# Editing a nanobody against a Caudoviricetes endonuclease

The binder covers a patch of strands, loops and helical surface on an endonuclease from Caudoviricetes, where exposed aromatic rings lie among charged side chains. The target sequence may be one domain of the protein.

Target: MLELIQDARNREPNCALYLYYIPRESLYYIADHHLKVKMPDGSWKEHLRYIDCFNPSNTYARSLDMFKVDRWQVLTASEAREFYETGNLPL

Starting nanobody: QVQLQESGGGLVQPGGSLRLSCAASGSSVSSNIAGWYRQAPGKQREPVAISIKGGGAAYAEPVKGRFTISRDNAQNKVYLQMNSLKPEDTAVYYCWLLLFETAEESWGQGTQVTVSS

Predicted structure:
């Protein structure tokens, strides 16, 4: 997940980042990626806080290691807008 | 700086219709996510209609088939056509825009819709 975030920042710096969930074709914006949560085993794990772009009352948090990179993509703002406008991801 | 101004609210009898309008400035509605929310007295603000990918729309279950969101990209406006209005639709209606570049939300001041006999 961190590599995907860094790659997206490199493609389009200084813009918001988005998550795309491939199985449902759902789009979220990353509201916070500095959120640390104490786990039951006593460790601290970094979480993404993300919000459904098309149902913003739905807010989520998930630890970075729980994102399966074959099911999730990190999009730039331009890529997310193209998905919104066309219904398709840019290549 | 994005500014949103709603209009078209008012008092209407049950079964009536209203068309809400939202004039946007400082950003384009065509390139961003637009929607309508409402807040009834004593309740949390809730989504009513939101534009989604590929020119589609998502609606809250209570309004499906009665409300329609649309946009006029040339005039930079967003509309909510509200048909078959019910007393439970009484609320302040807010225009909403999510900017892709920044993920910032913008809100209008709201327009009152009252459905009463």
């Amino acid at each position: 997940m961190l590599e995907l975030i860094q790659d997206a920042r490199n493609r389009e710096p200084n813009c918001a980042l988005y998550l795309y969930y491939i199985p449902r074709e759902s789009l979220y914006y990353i509201a916070d990626h500095h959120l640390k949560v104490k786990m039951p085993d006593g460790s601290w794990k970094e979480h993404l806080r993300y919000i459904d772009c098309f149902n913003p009352s739905n807010t989520y948090a998930r630890s970075l290691d729980m994102f399966k990179v074959d099911r999730w993509q990190v999009l730039t703002a331009s890529e997310a807008r193209e998905f919104y406008e066309t219904g398709n991801l840019p290549l | 700086q994005v500014q949103l101004q709603e209009s078209g609210g008012g008092l209407v009898q049950p079964g009536g219709s209203l068309r809400l309008s939202c004039a946007a400035s400082g950003s384009s509605v065509s390139s961003n996510i637009a929607g309508w929310y409402r807040q009834a007295p004593g309740k949390q603000r809730e989504p009513v209609a939101i534009s989604i990918k590929g020119g589609g729309a998502a609606y809250a279950e209570p309004v499906k088939g009665r409300f329609t969101i649309s946009r006029d990209n040339a005039q930079n406006k967003v509309y909510l056509q509200m048909n078959s209005l019910k007393p439970e639709d009484t609320a302040v209606y807010y225009c909403w825009l999510l900017l892709f570049e920044t993920a910032e939300e913008s809100w209008g001041q709201g327009t009152q819709v009252t459905v009463s006999s």

Every structure and outcome here is computed, with binding judged from modelled interfaces rather than measured. Numbering runs sequentially along each chain, without an antibody scheme. Each step makes replacements in the binder and is compared with the reference, the best design up to that point.

## Step 1: S51Q

S51 in CDR2 hydrogen-bonds to target Y84. What does a longer polar side chain do here?

Prediction: The rank is essentially unchanged, and the reference stays. Q51 only grazes target F54 and Y84, and binder R71 also loses its bond to Y84. These hydrogen bonds appear dispensable.

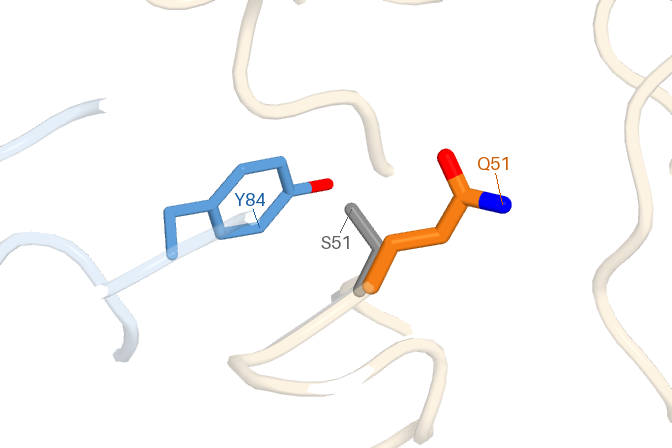
S51Q beside target Y84, with the old side chain gray, the new one orange and the target blue. The close-ups each come from a single predicted structure, whose polar contacts are dashed; the text counts only contacts that most of the models share.

## Step 2: I50R and L98V

I50 in CDR2 rests against target F54, and L98 in CDR3 against target Y29 and C53. How do arginine and valine compare?

Prediction: The design ranks far lower and is dropped. R50 keeps contact with F54 and hydrogen-bonds to its backbone, but V98 has no stable partner. Lost hydrophobic reach or a charge beside an aromatic ring could be responsible.

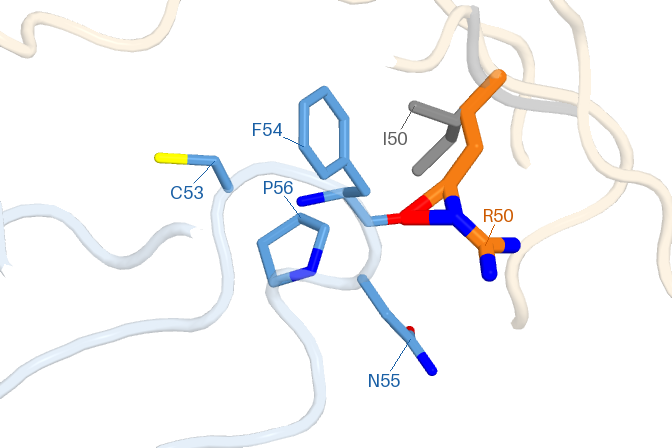
I50R near target C53, F54, N55 and P56.

## Step 3: K53L and F100W

K53 in CDR2 forms a salt bridge with target E25 and lies along F83, Y84 and G87. F100 in CDR3 sits among target Y18, A80, R81 and Y84. What follows from leucine and a larger ring?

Prediction: The predicted effect is negative, so neither is kept. W100 retains the old contacts and adds target L27, while L53 meets only target E85. The salt bridge disappears, as do backbone bonds from binder N32 and G54 to Y84, which may outweigh the added packing.

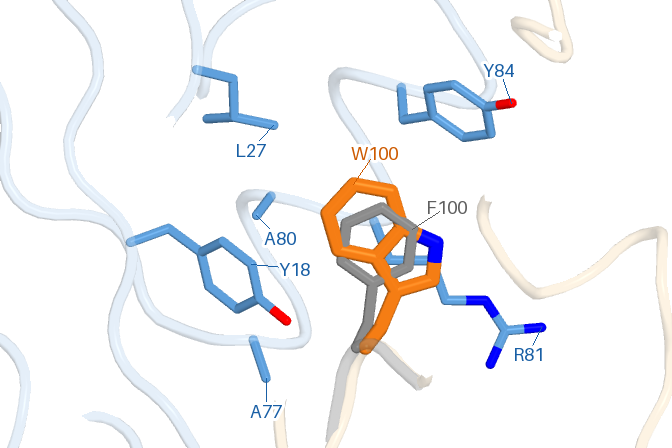
F100W among target Y18, L27, A80, R81 and Y84.

## Step 4: A34M and F100Y

A34 in CDR1 skims target Y84, while F100 also bonds through its backbone to target Y18. What happens when both side chains grow?

Prediction: The pair ranks far lower and is discarded. The binder cannot be placed reliably, so contacts offer no explanation. Crowding by methionine or burial of the tyrosine hydroxyl are only possibilities.

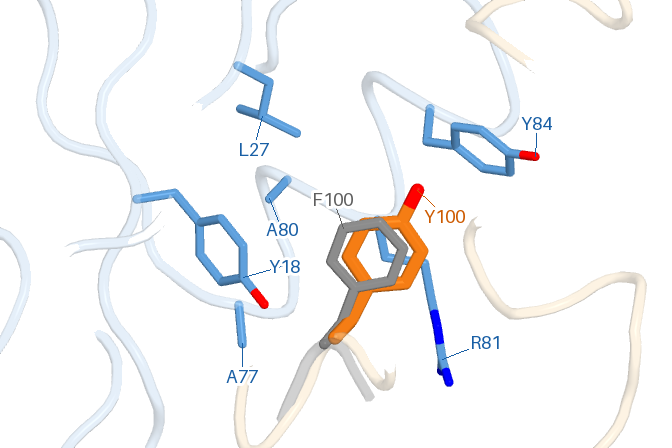
F100Y with target Y18, L27, A80, R81 and Y84.

## Step 5: G55L and L98I

G55 in CDR2 lies at the fringe of target Y84, and L98 touches target Y29 and C53. How do branched replacements fare?

Prediction: This design is predicted to bind far more weakly, with an uncertain pose, and the reference stands. Both valine and isoleucine at 98 accompany large losses, hinting that leucine's shape matters, though neither is tried alone.

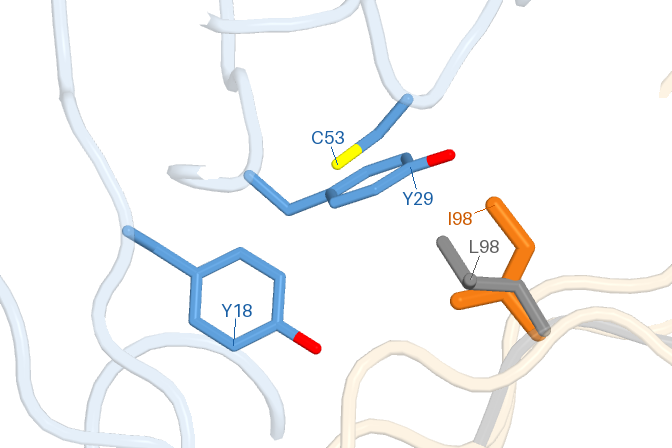
L98I near target Y18, Y29 and C53.

## Step 6: S31G and E101D

S31 in CDR1 brushes target R81 and E85. E101 in CDR3 touches target C15 and pairs backbone to backbone with A16. What does shortening both do?

Prediction: The design ranks higher and becomes the reference. The G31 backbone hydrogen-bonds to R81, while D101 keeps the earlier contacts and adds a salt bridge to that arginine. Engaging R81 is the likely benefit, with the credit shared.

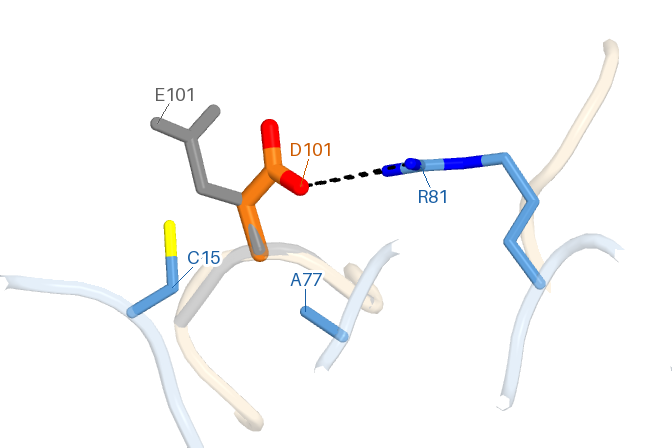
E101D with target C15, A77 and R81.

## Step 7: E105F

E105 in CDR3 hydrogen-bonds to target Y29. What comes of trading the acid for an aromatic ring?

Prediction: Weaker binding is predicted, and the replacement is not kept. F105 touches target P56 but does not engage Y29. In this setting, the new packing apparently fails to repay the lost bond.

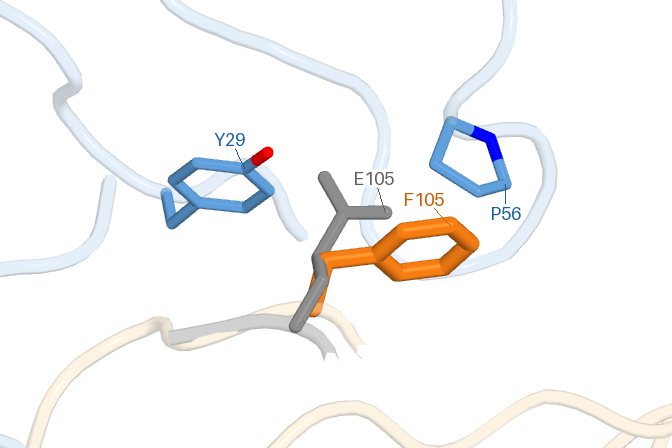
E105F beside target Y29 and P56.

## Step 8: N32V and A103I

The backbone of N32 in CDR1 bonds to target Y84, and A103 in CDR3 lies against target Y29. How does the interface respond to valine and isoleucine?

Prediction: The predicted effect is strongly negative, and both are set aside. No trustworthy pose emerges. Isoleucine may be too bulky beside Y29, or valine may disturb CDR1.

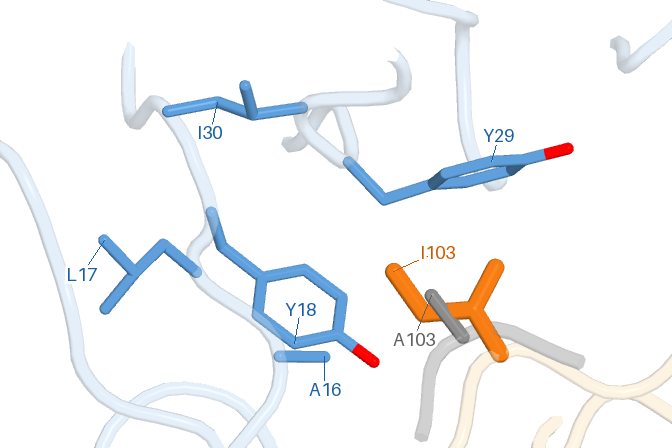
A103I near target A16, Y18 and Y29.

## Step 9: I33L and W96Y

I33 in CDR1 contacts target C53, F54 and Y84, and W96 in CDR3 covers target P56. Do chemically similar replacements matter?

Prediction: The design ranks about level, leaving the reference in place. Both new residues keep their predecessors' partners, probably because their character is preserved. Binder Y37 gains a bond to the target F54 backbone, while binder G54 loses its bond to Y84.

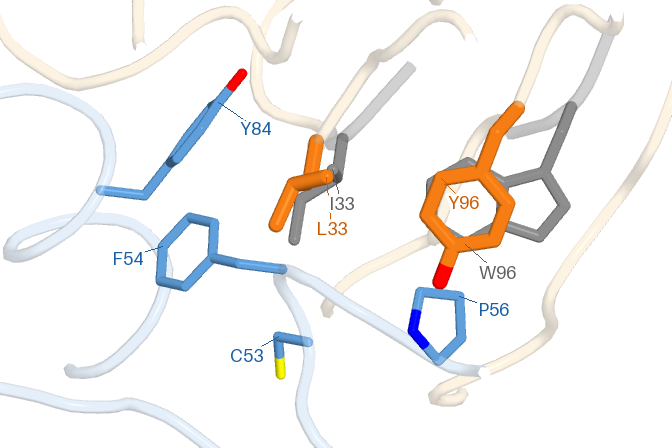
I33L and W96Y against target C53, F54, P56 and Y84.

## Step 10: K53F

K53 pairs its charge with target E25 and runs past F83, Y84 and G87. What does phenylalanine do in its place?

Prediction: The design ranks far lower and is rejected. F53 meets target R81 and Y84 instead, while binder N32 and I33 lose their hold on Y84. Together with step 3, this suggests that lysine's charge and reach help seat the binder.

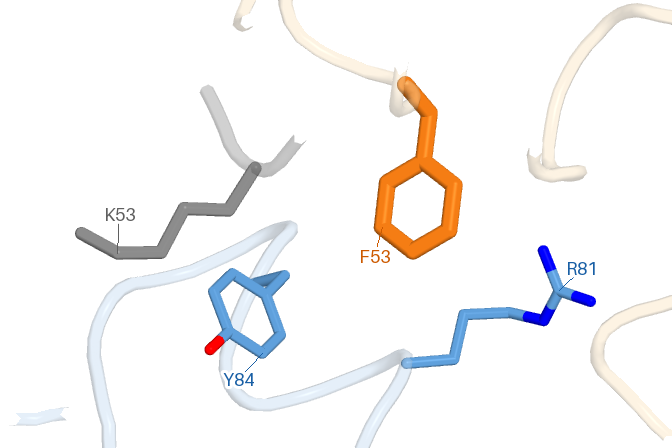
K53F near target R81 and Y84, with the old binder laid onto the new pose.

## Step 11: A34E and S51A

A34 is barely within reach of target Y84, to which S51 hydrogen-bonds. What if position 34 becomes polar and 51 nonpolar?

Prediction: The predicted effect is neutral, so the reference remains. E34 bonds to Y84, while A51 and binder R71 do not. The new bond may compensate, although step 1 suggests there is little to replace.

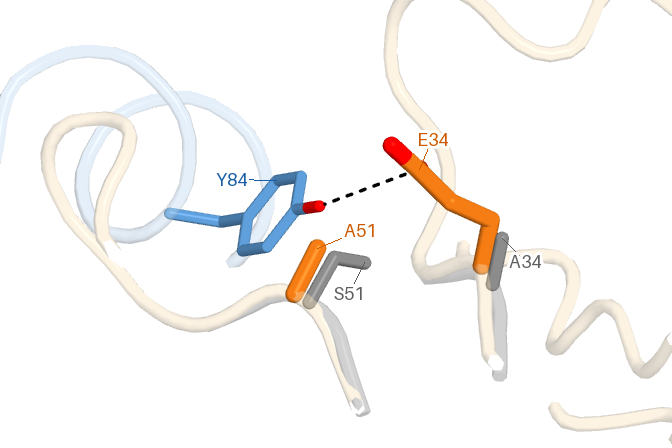
A34E and S51A around target Y84.

## Step 12: S51A and G54P

S51 bonds to target Y84, and G54 in CDR2 pairs with that residue's backbone. How do alanine and proline fare together?

Prediction: The pair is predicted to bind more weakly and is dropped. A51 makes a backbone bond to Y84, but P54 touches target E85 instead. Proline lacks a backbone NH and restricts the loop, making it the likelier cause, since S51A is tolerated in step 11.

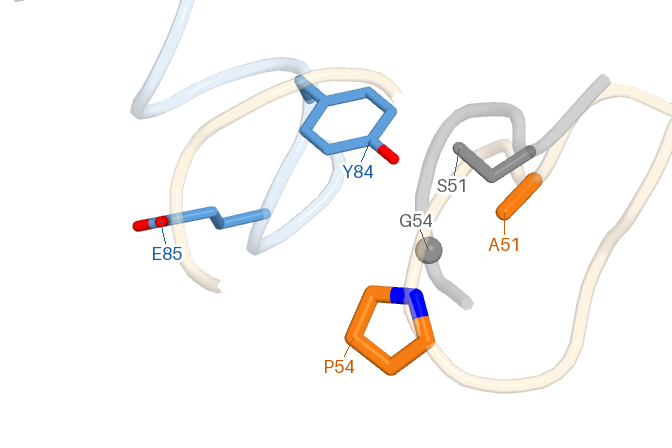
S51A and G54P beside target Y84 and E85.

## Step 13: S51F and I52S

S51 bonds to target Y84, while its CDR2 neighbour I52 leans on target F54. What happens when one grows and the other shrinks?

Prediction: The predicted effect is positive, and this becomes the reference. F51 lies against Y84, S52 still touches F54, and binder K53 gains contact with F54. Aromatic packing may serve better than the hydrogen bond, but neither replacement is isolated.

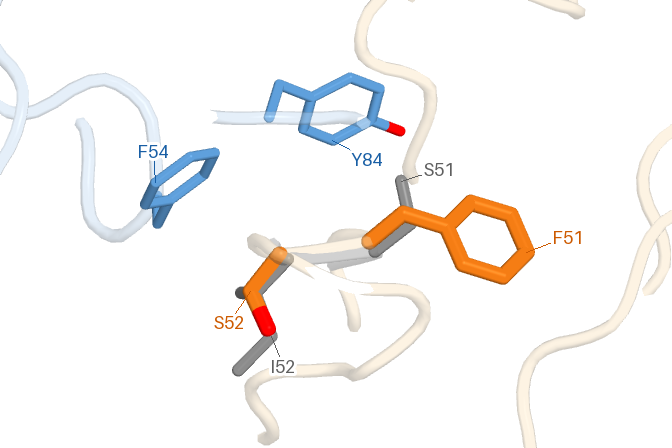
S51F and I52S with target F54 and Y84.

## Step 14: L99D

L99 in CDR3 makes only glancing contact with target Y18. Does an acid here make a difference?

Prediction: Tighter binding is predicted, and D99 joins the reference. Its own contact remains marginal and does not explain the gain. Binder N32 now bonds to target R81, L98 regains target C53 and F100 reaches target L27, suggesting an indirect adjustment of the loops.

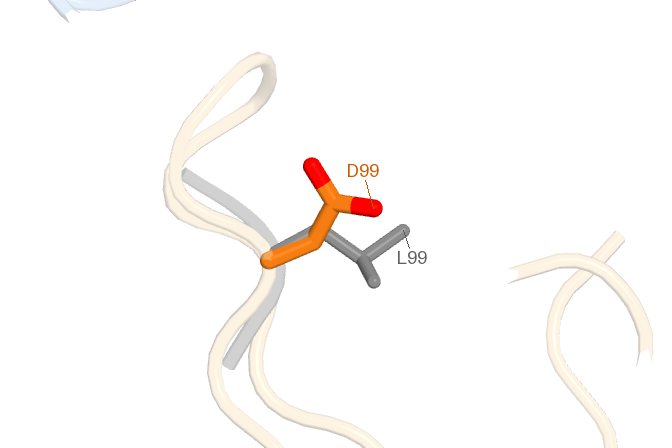
L99D, with no target residue close enough to be drawn.

## Step 15: G54K and G55S

G54 makes a backbone bond to target Y84, and G55 grazes Y84 and E85. What does giving these glycines side chains do?

Prediction: The design ranks lower, so the glycines stay. K54 preserves the bond, but S55 has no lasting contact. Binder F51 loses target Y84 and binder K53 loses target G87, perhaps because the turn needs glycine's flexibility.

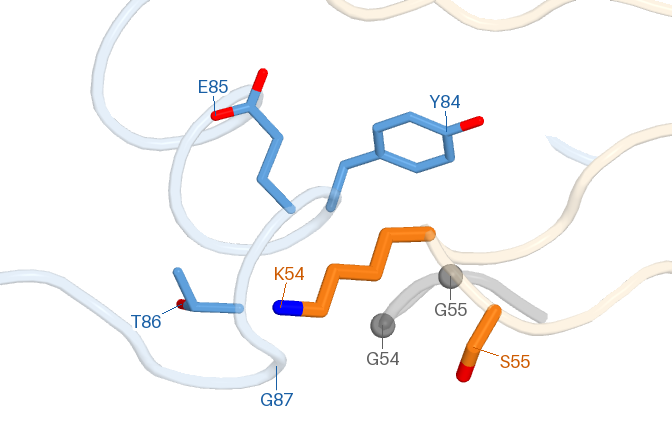
G54K and G55S near target Y84, E85, T86 and G87.

## Step 16: A103G and E105F

A103 touches target Y29, while E105 now both bonds to Y29 and lies against it and P56. How do glycine and phenylalanine perform together?

Prediction: The design ranks higher and becomes the reference. G103 makes only light contact, while F105 nestles among target Y29, I51, C53 and P56. Binder Y37 gains hydrogen bonds to target N55 and S57. Glycine may give the ring room it lacks in step 7, though the replacements from steps 13 and 14 could also contribute.

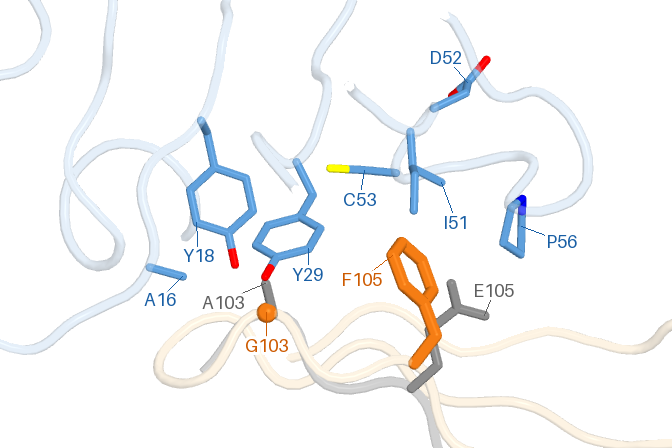
A103G and E105F with target Y18, Y29, I51, C53 and P56.

## The resulting design

The best design overall carries S31G, S51F, I52S, L99D, E101D, A103G and E105F. It ranks far higher than the start, with a confidently predicted interface.

Final nanobody: QVQLQESGGGLVQPGGSLRLSCAASGSSVSGNIAGWYRQAPGKQREPVAIFSKGGGAAYAEPVKGRFTISRDNAQNKVYLQMNSLKPEDTAVYYCWLLDFDTGEFSWGQGTQVTVSS

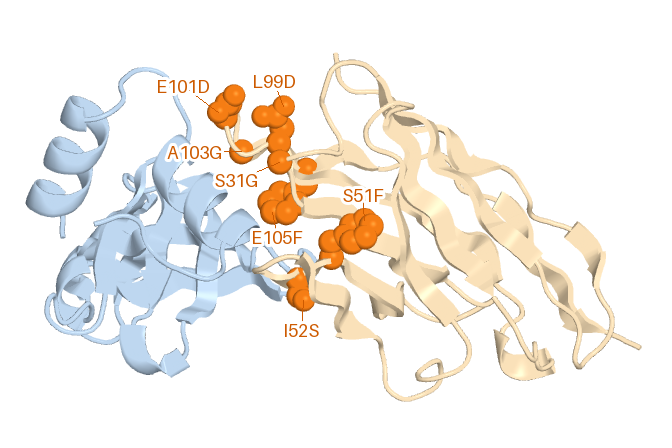
The whole final complex, with the target pale blue, the binder pale orange and side chains that differ from the start as orange spheres.

## What this target wants

The predictions favor hydrophobic cover for target Y29, C53, F54 and P56, supplied by binder I33, I50, W96, L98 and F105. Phenylalanine at 105 is favored only in the later setting that includes G103. Binder F100 fills the space among target Y18, L27, A80, R81 and Y84.

Around this packing, they favor lysine at binder position 53 for target E25, aspartate at 101 and hydrogen bonds from G31 and N32 for target R81, and backbone bonds from binder N32 and G54 to target Y84. Aspartate at 99 is favored too, apparently indirectly, while position 51 tolerates varied side chains.

The clearest thing to avoid is a hydrophobic replacement for binder K53. On the weaker evidence of paired replacements, the predictions also discourage side chains at 54 and 55, valine or isoleucine at 98, larger rings at 100 and bulk at 103.